A tryptophan on a strand of the target stands out at this site, with a tyrosine and isoleucines further along the strand and a group of helices nearby. The target is subunit delta of the F0F1 ATP synthase from Mycoplasmopsis cynos, or possibly one domain of it.

Target sequence: MYQKSHASAYAVAIFDIVQEEKEDKFKKLQNEFELLKEIIDSNPEFIDYLKNDSISETTRLETIDLAFKDFDWIITNTLKVVTIRKAITYLKKIIIEYLKLSNRHLKVRYIQVVSRLSIIRKATWRYKIKITKNHT

Starting minibinder: QNANGNPYSLELELFVEADDPDSEQVREEGRELIETAQKVHNVYAAFGFSGDEIEEAIEKHLDALIRRFAAAQ

Computed backbone of the complex, before any changes:
């Protein structure tokens, strides 16, 4: 069960990269890794695809770029690295460990903001979705 | 079944009722809803899910995000 040294090593490397970026990138990456985790939890087919050695590595990496084009490059790079290194089975654990590091970092920043500002806002959201099949 | 051949178009309408609808918080939340829907749409389409499955996936993630916004208030 515990592959802490492998998953933790990947998570620390990701965290270090994000630290070298802009500070506001932590919030973006936390949201994107949470979304990625939810997608793979709901759809193990995504992991099965990336593990499938009958599909060339080049094709699998191209699929990552196409499917995740709207995600930050750190997300797509993480997916590619674990695919190349045949470590895709650790992906969920890597995400969980990264989110632990990110949450601790963001909690410190949140405390600093609350100490300077008192903001209470209410917002209620609704939406309508329409999915249309393209004719061509 | 890749993103180059995404067979589905997404239209998303957002509605907000807020104390300050022009605040940076509301703008950021709206942007996050739009970006999440676009990301889920593209990922699921690239892996060959049907339009109904894409819609359900988007609804699931948007509902979760809206709940998270409400919990942060």
């Amino acid at each position: 069960m515990y592959q802490k040294s492998h998953a933790s090593a990947y998570a620390v490397a990701i965290f270090d990269i994000v630290q070298e970026e802009k500070e506001d990138k932590f919030k973006k990456l936390q949201n994107e890794f949470e979304l990625l985790k939810e997608i793979i939890d709901s759809n193990p087919e995504f992991i099965d695809y990336l593990k499938n050695d009958s599909i060339s590595e080049t094709t699998r990496l191209e699929t990552i770029d196409l499917a995740f084009k709207d995600f930050d490059w750190i997300i797509t790079n993480t997916l590619k690295v674990v695919t190349i290194r045949k470590a895709i089975t650790y992906l969920k654990k890597i995400i969980i460990e990264y989110l632990k590091l990110s949450n601790r970092h963001l909690k410190v920043r949140y405390i600093q903001v609350v100490s300077r500002l008192s903001i209470i806002r209410k917002a209620t959201w609704r939406y309508k979705i329409k999915i249309t099949k393209n004719h061509t | 079944q890749n993103a180059n051949g995404n067979p589905y178009s997404l239209e998303l309408e957002l509605f907000v009722e807020a104390d300050d609808p022009d605040s940076e918080q509301v703008r950021e939340e709206g942007r996050e809803l739009i970006e999440t829907a676009q990301k889920v749409h593209n990922v699921y389409a690239a892996f060959g899910f049907s339009g109904d499955e894409i819609e359900e996936a988007i609804e699931k993630h948007l509902d979760a995000l809206i709940r998270r916004f409400a919990a942060a208030q």

Every structure and outcome here is computed by structure prediction, and nothing has been measured. The binder's strand pairs backbone to backbone with the target's strand, while its two helices reach both target W125 and the target's helices. Mutated positions always belong to the binder, and each step is compared with the current lead, initially the starting design.

The first step, Q to L at position 38 with K to R at position 60, is predicted to be harmless. Either side chain at 38 only grazes target D70. Arginine keeps the charge of K60 but loses its hydrogen bond to target S42, apparently at little cost. The lead is unchanged.

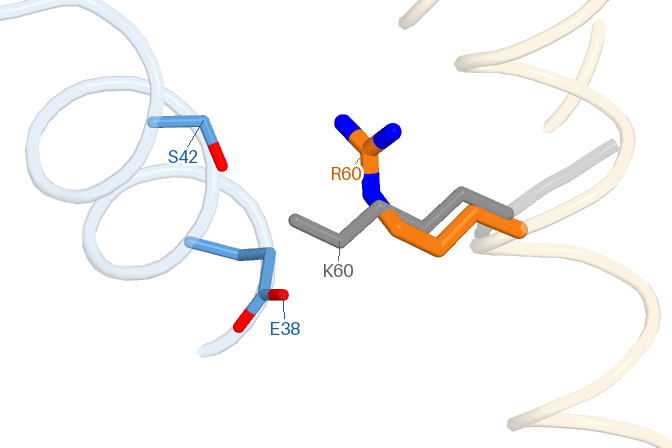
K to R at position 60 near target E38 and S42, with the old side chain gray, the new one orange and target residues blue. In every panel, a dashed line is a polar contact in that particular model; only those that persist from model to model count as bonds in the text.

Changing L to D at position 12, V to W at 16 and N to Y at 42 is predicted to diminish binding severely. No reliable complex emerges. In the lead, strand residues L12 and V16 rest against target Y127 and W125, and N42 on the first helix hydrogen-bonds to the backbone of target L66 and A67. Added charge or bulk could disturb any of these.

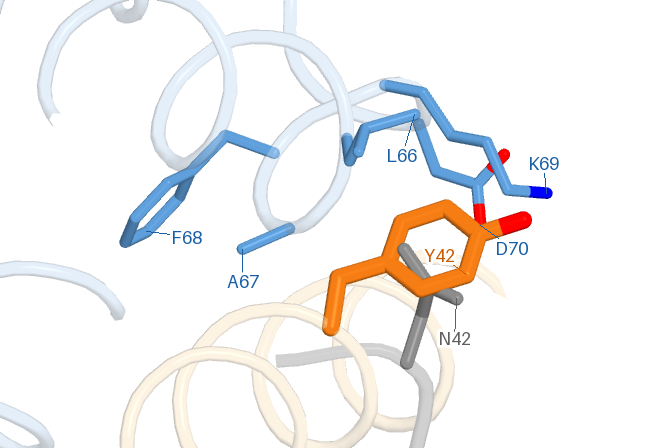
N to Y at position 42, overlaid on the earlier pose beside target L66 to D70.

A single mutation, S to T at position 9, is predicted to boost binding. Threonine keeps serine's backbone pairing with target T132 and its hydrogen bond to target N134, and adds a bond from its own backbone to the latter. Its branched side chain favors strands, which may steady this end of the pairing. This design becomes the current lead.

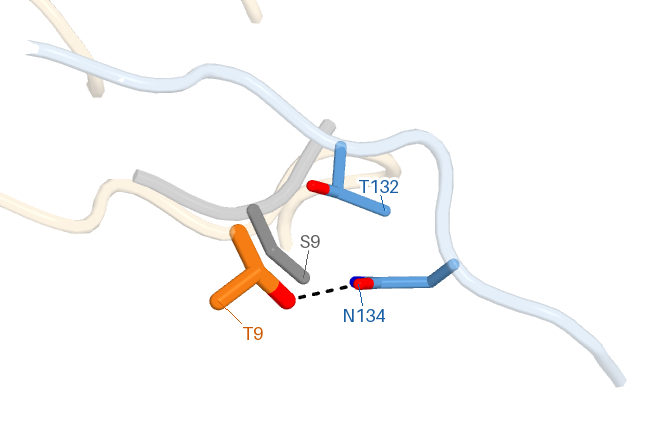
S to T at position 9, with target T132 and N134.

The next step combines A to K at position 3, A to Y at 18 and K to R at 60, and scores below the lead. K3 only brushes target L66, and R60 again gives up the bond to target S42. Y18 touches target A123 as alanine did, but neighboring D19 loses its backbone bond to target K122. Since R60 was tolerated earlier, a crowded loop at 18 is one plausible cause.

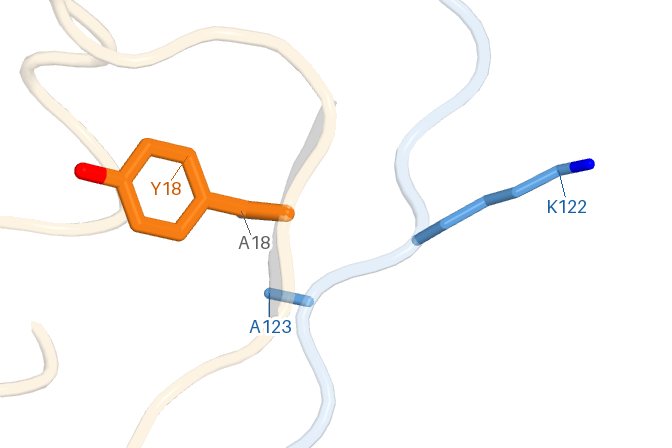
A to Y at position 18, with target K122 and A123.

Together, K to V at position 39 and Q to H at 73 are predicted to be very harmful. The binder has no dependable placement. K39, on the first helix, lies along target L35, D70 and F71 and forms a salt bridge with target E32; valine has neither the reach nor the charge. Terminal Q73 bonds to the backbone of target A123, so its replacement may also matter.

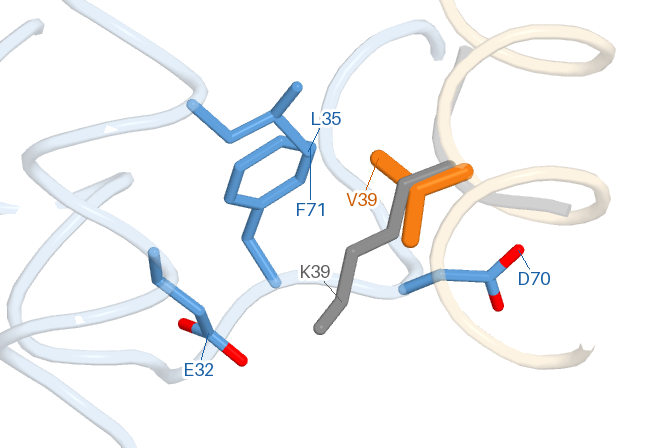
K to V at position 39, overlaid on the earlier pose with target E32, L35, D70 and F71.

With E to N at position 13, V to K at 16 and N to F at 42, the design scores far below the lead. Again the complex is uncertain. E13 pairs with target K128 through its backbone, which asparagine could also do. Lysine, however, puts a charge where valine meets target W125, and phenylalanine cannot make the hydrogen bond that N42 now forms with target D70. Positions 16 and 42 have twice changed together, so their effects cannot be separated.

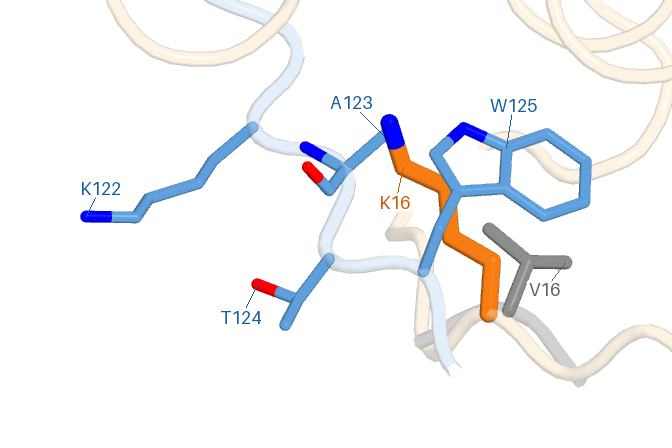
V to K at position 16, overlaid on the earlier pose along target K122 to W125.

Mutating V to D at position 43 and F to R at 49 is predicted to diminish binding sharply. No convincing arrangement is found. In the lead, V43 nestles among target I39, F46 and F68, and loop residue F49 leans on target E45 and F46. Burying charges in this oily patch is probably costly.

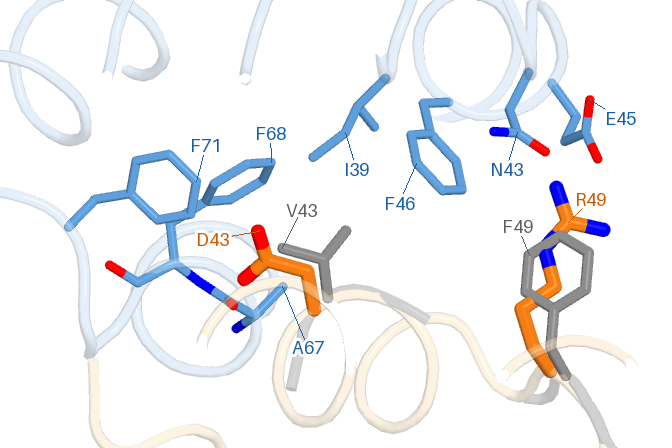
V to D at position 43 and F to R at 49, overlaid on the earlier pose near target I39, F46 and F68.

The pairing of L to F at position 12 and E to Q at 29 is predicted to be harmful. Phenylalanine reaches target I129 as well as Y127, and glutamine preserves glutamate's hydrogen bond and close fit to target W125. The contacts do not explain the decline.

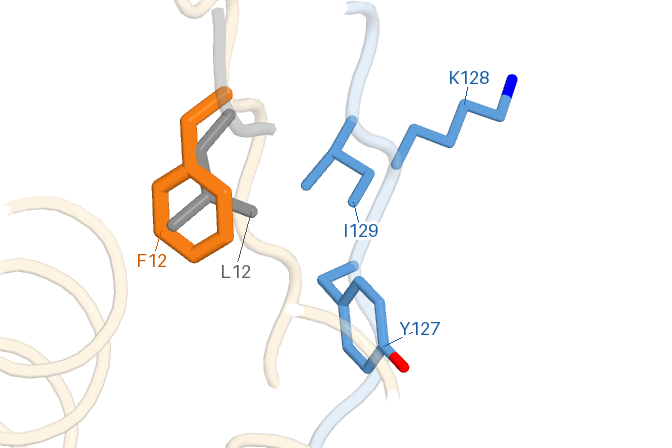
L to F at position 12, with target Y127, K128 and I129.

Another step changes L to E at position 12 and Q to N at 38, and scores far below the lead. Position 38 still skims target D70, but E12 loses leucine's contact with target Y127 and the binder shifts. E11 and E13 unpair from target K130 and K128, and L10 leaves target I131. Designs with aspartate, phenylalanine and glutamate at 12 have all fared worse, suggesting a need for a medium-sized nonpolar residue, although none was tested alone.

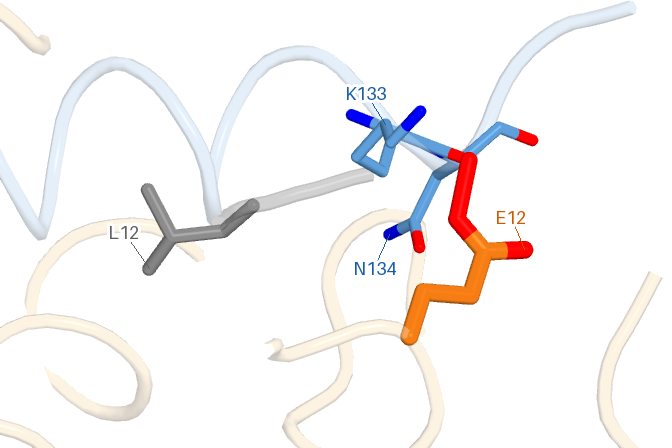
L to E at position 12, with the old binder overlaid on the new pose near target K133 and N134.

Replacing N with S at position 4 and G with R at 30 is predicted to boost binding greatly. S4, in the opening loop, only grazes target K69. On the first helix, R30 lies against target W125, which glycine scarcely reached. Arginine suits an aromatic ring and supports a helix better than glycine, so it is the likelier contributor, though unproven. E55 also gains contact with target I131. Both mutations enter the current lead.

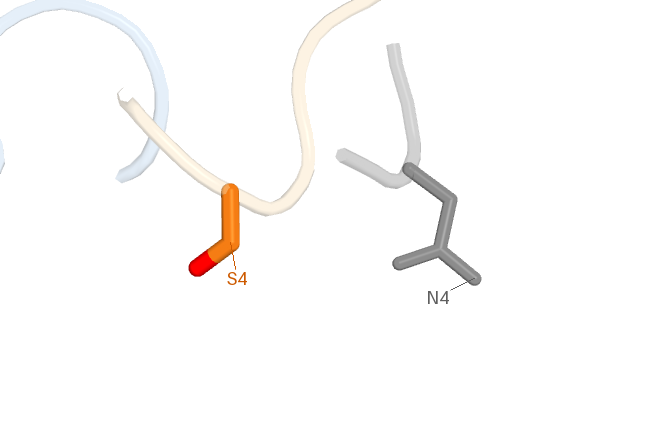
N to S at position 4, with the old binder overlaid on the new pose and no target residue close enough to draw.

A design with Q to M at position 1, E to Y at 28 and H to L at 41 scores above the lead. M1 and L41 make only glancing contact with target T136 and I131, respectively. The clearest change is on the first helix, where E28 had no consistent partner and Y28 rests on target K27 and hydrogen-bonds to target N31. This may outweigh losses elsewhere, including the backbone bond from D19 to target K122. All three are carried forward.

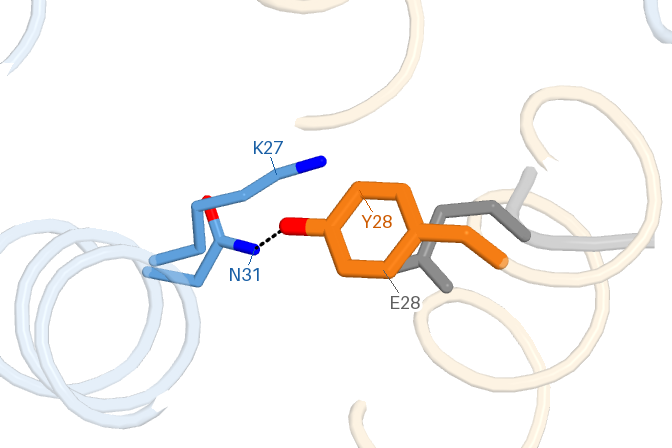
E to Y at position 28, with target K27 and N31.

Changing E to R at position 13 and F to M at 15 is predicted to be harmless. Both strand residues keep their backbone bonds, to target K128 and R126 respectively, though methionine no longer touches target K128. Tolerance of a charge reversal suggests that position 13 works mainly through its backbone. The lead stays.

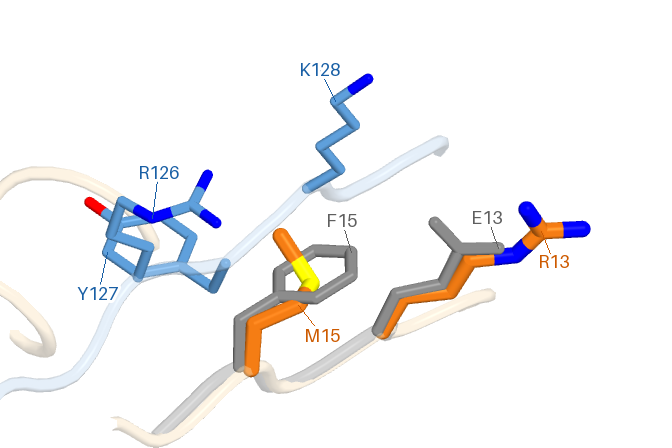
E to R at position 13 and F to M at 15, with target R126, Y127 and K128.

On its own, V to L at position 43 is predicted to diminish binding. Leucine keeps target I39 and F68 but trades target F71 for A67, and nearby A46 loses target L66. Taken with the aspartate variant, this suggests a pocket that selects for small size as well as nonpolar character.

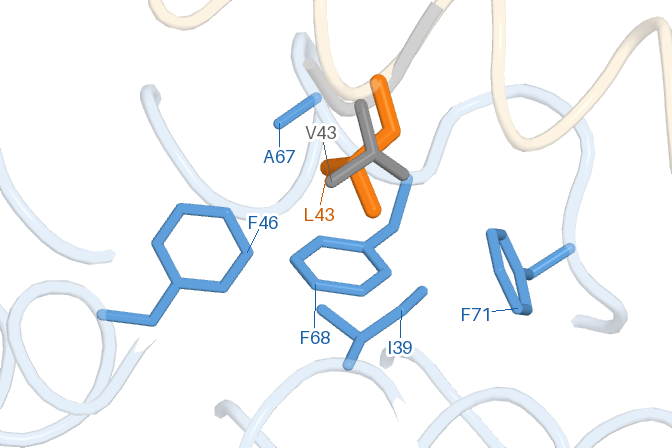
V to L at position 43, among target I39, F46, A67, F68 and F71.

The step bringing A to K at position 46 and A to P at 70 is predicted to be very harmful. Lysine meets target L66 and A67 as alanine did, but brings a long, charged chain to a nonpolar spot, and V43 loses target F71. Proline, hardly touching the target, may distort the second helix. Either could be responsible.

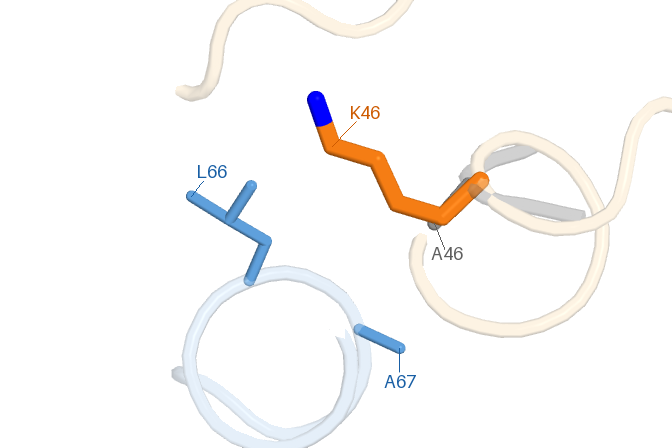
A to K at position 46, with target L66 and A67.

Combining E to M at position 32, E to K at 55 and F to M at 69 scores level with the lead. M32 exchanges a hydrogen bond to target N31 for simple contact, and position 69 stays at the fringe of target W125. K55 meets target I129 and I131 as glutamate did, probably through the carbon stem they share. None is retained.

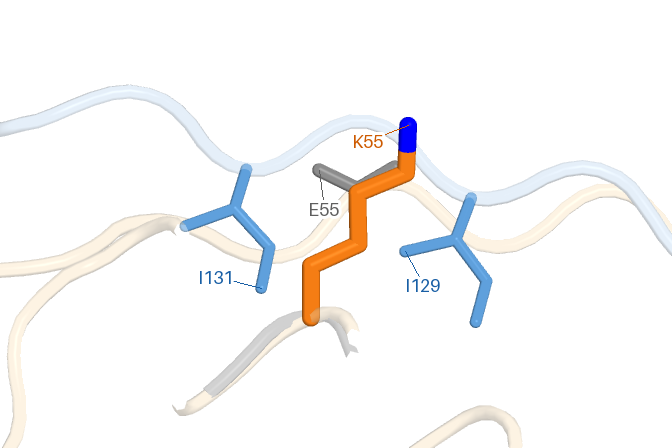
E to K at position 55, with target I129 and I131.

Mutating E to N at position 17 and Q to L at 25 leaves predicted binding about the same. Asparagine preserves the backbone pairing with target T124, and leucine gives up only a faint contact with target K27. The lead is kept.

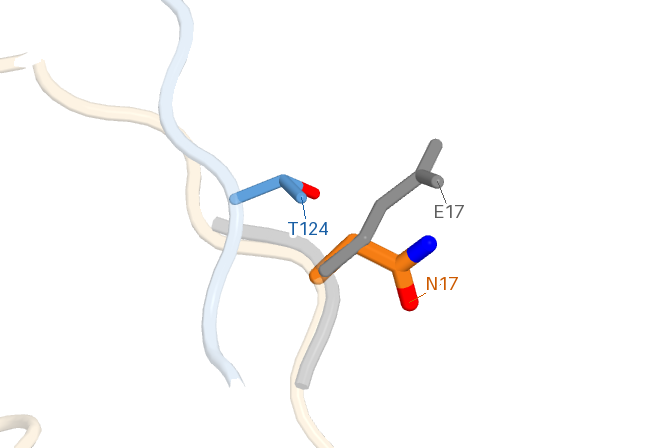
E to N at position 17, with target T124.

With E to Y at position 17 and Y to S at 44, the design scores far below the lead. Its placement is unresolved. Serine is probably too short to replace Y44, which rests on and hydrogen-bonds to target N43. A bulky ring at the end of the strand could also interfere with pairing to target T124.

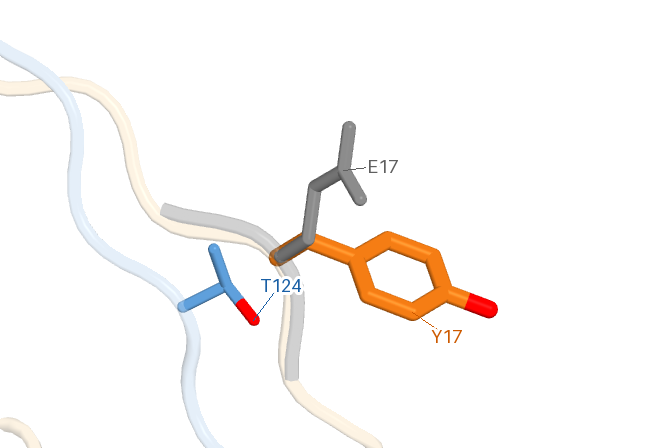
E to Y at position 17, overlaid on the earlier pose with target T124.

Changing E to D at position 17 and I to T at 34 is predicted to be helpful. D17 keeps the backbone pairing with target T124, and neither residue at 34 has a lasting target contact. Elsewhere, F47 leaves target T63 and gains target N43 and F68. The effect may be indirect, and neither mutation can be credited alone. Both are kept.

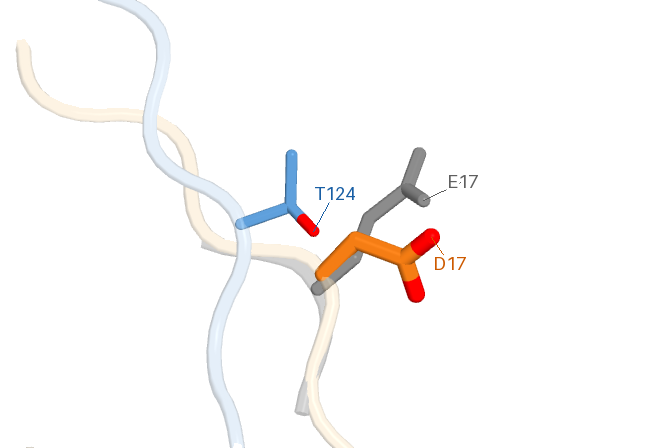
E to D at position 17, with target T124.

This design is the overall best and scores far above the start, with a confidently predicted interface. It carries M1, S4, T9, D17, Y28, R30, T34 and L41.

Final sequence: MNASGNPYTLELELFVDADDPDSEQVRYERRELTETAQKVLNVYAAFGFSGDEIEEAIEKHLDALIRRFAAAQ

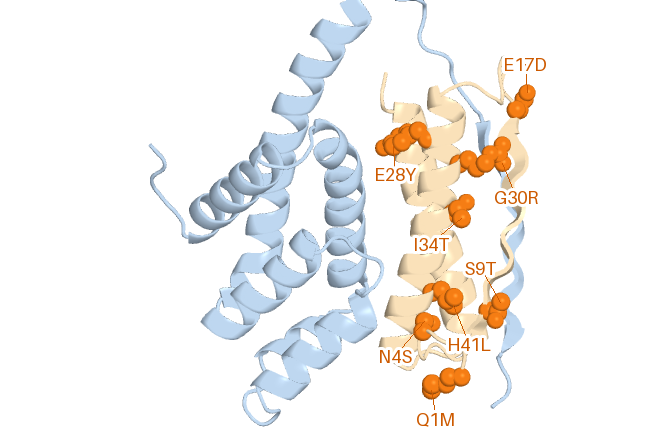
The final complex, with the target pale blue, the binder pale orange and side chains that differ from the start as orange spheres.

The predictions favor a binder whose strand pairs with target T124 to T132, with threonine at position 9, leucine at 12 and a modest polar or acidic residue at 17. Positions 13 and 15 appear more permissive. Target W125 is best surrounded by nonpolar L14, V16, V26 and L33, together with hydrogen-bonding E29 and the long side chain of R30.

Against the target's helices, the predictions favor small nonpolar residues at 43 and 46, lysine at 39 for the salt bridge, and hydrogen-bonding side chains in Y28, N42 and Y44. They disfavor even a modest enlargement at 43. With less certainty, because the mutations came in groups, they also disfavor charges at 12, 16, 43, 46 or 49, bulky rings at 12, 16, 17, 18 or 42, shortened side chains at 39 or 44, and proline in the second helix.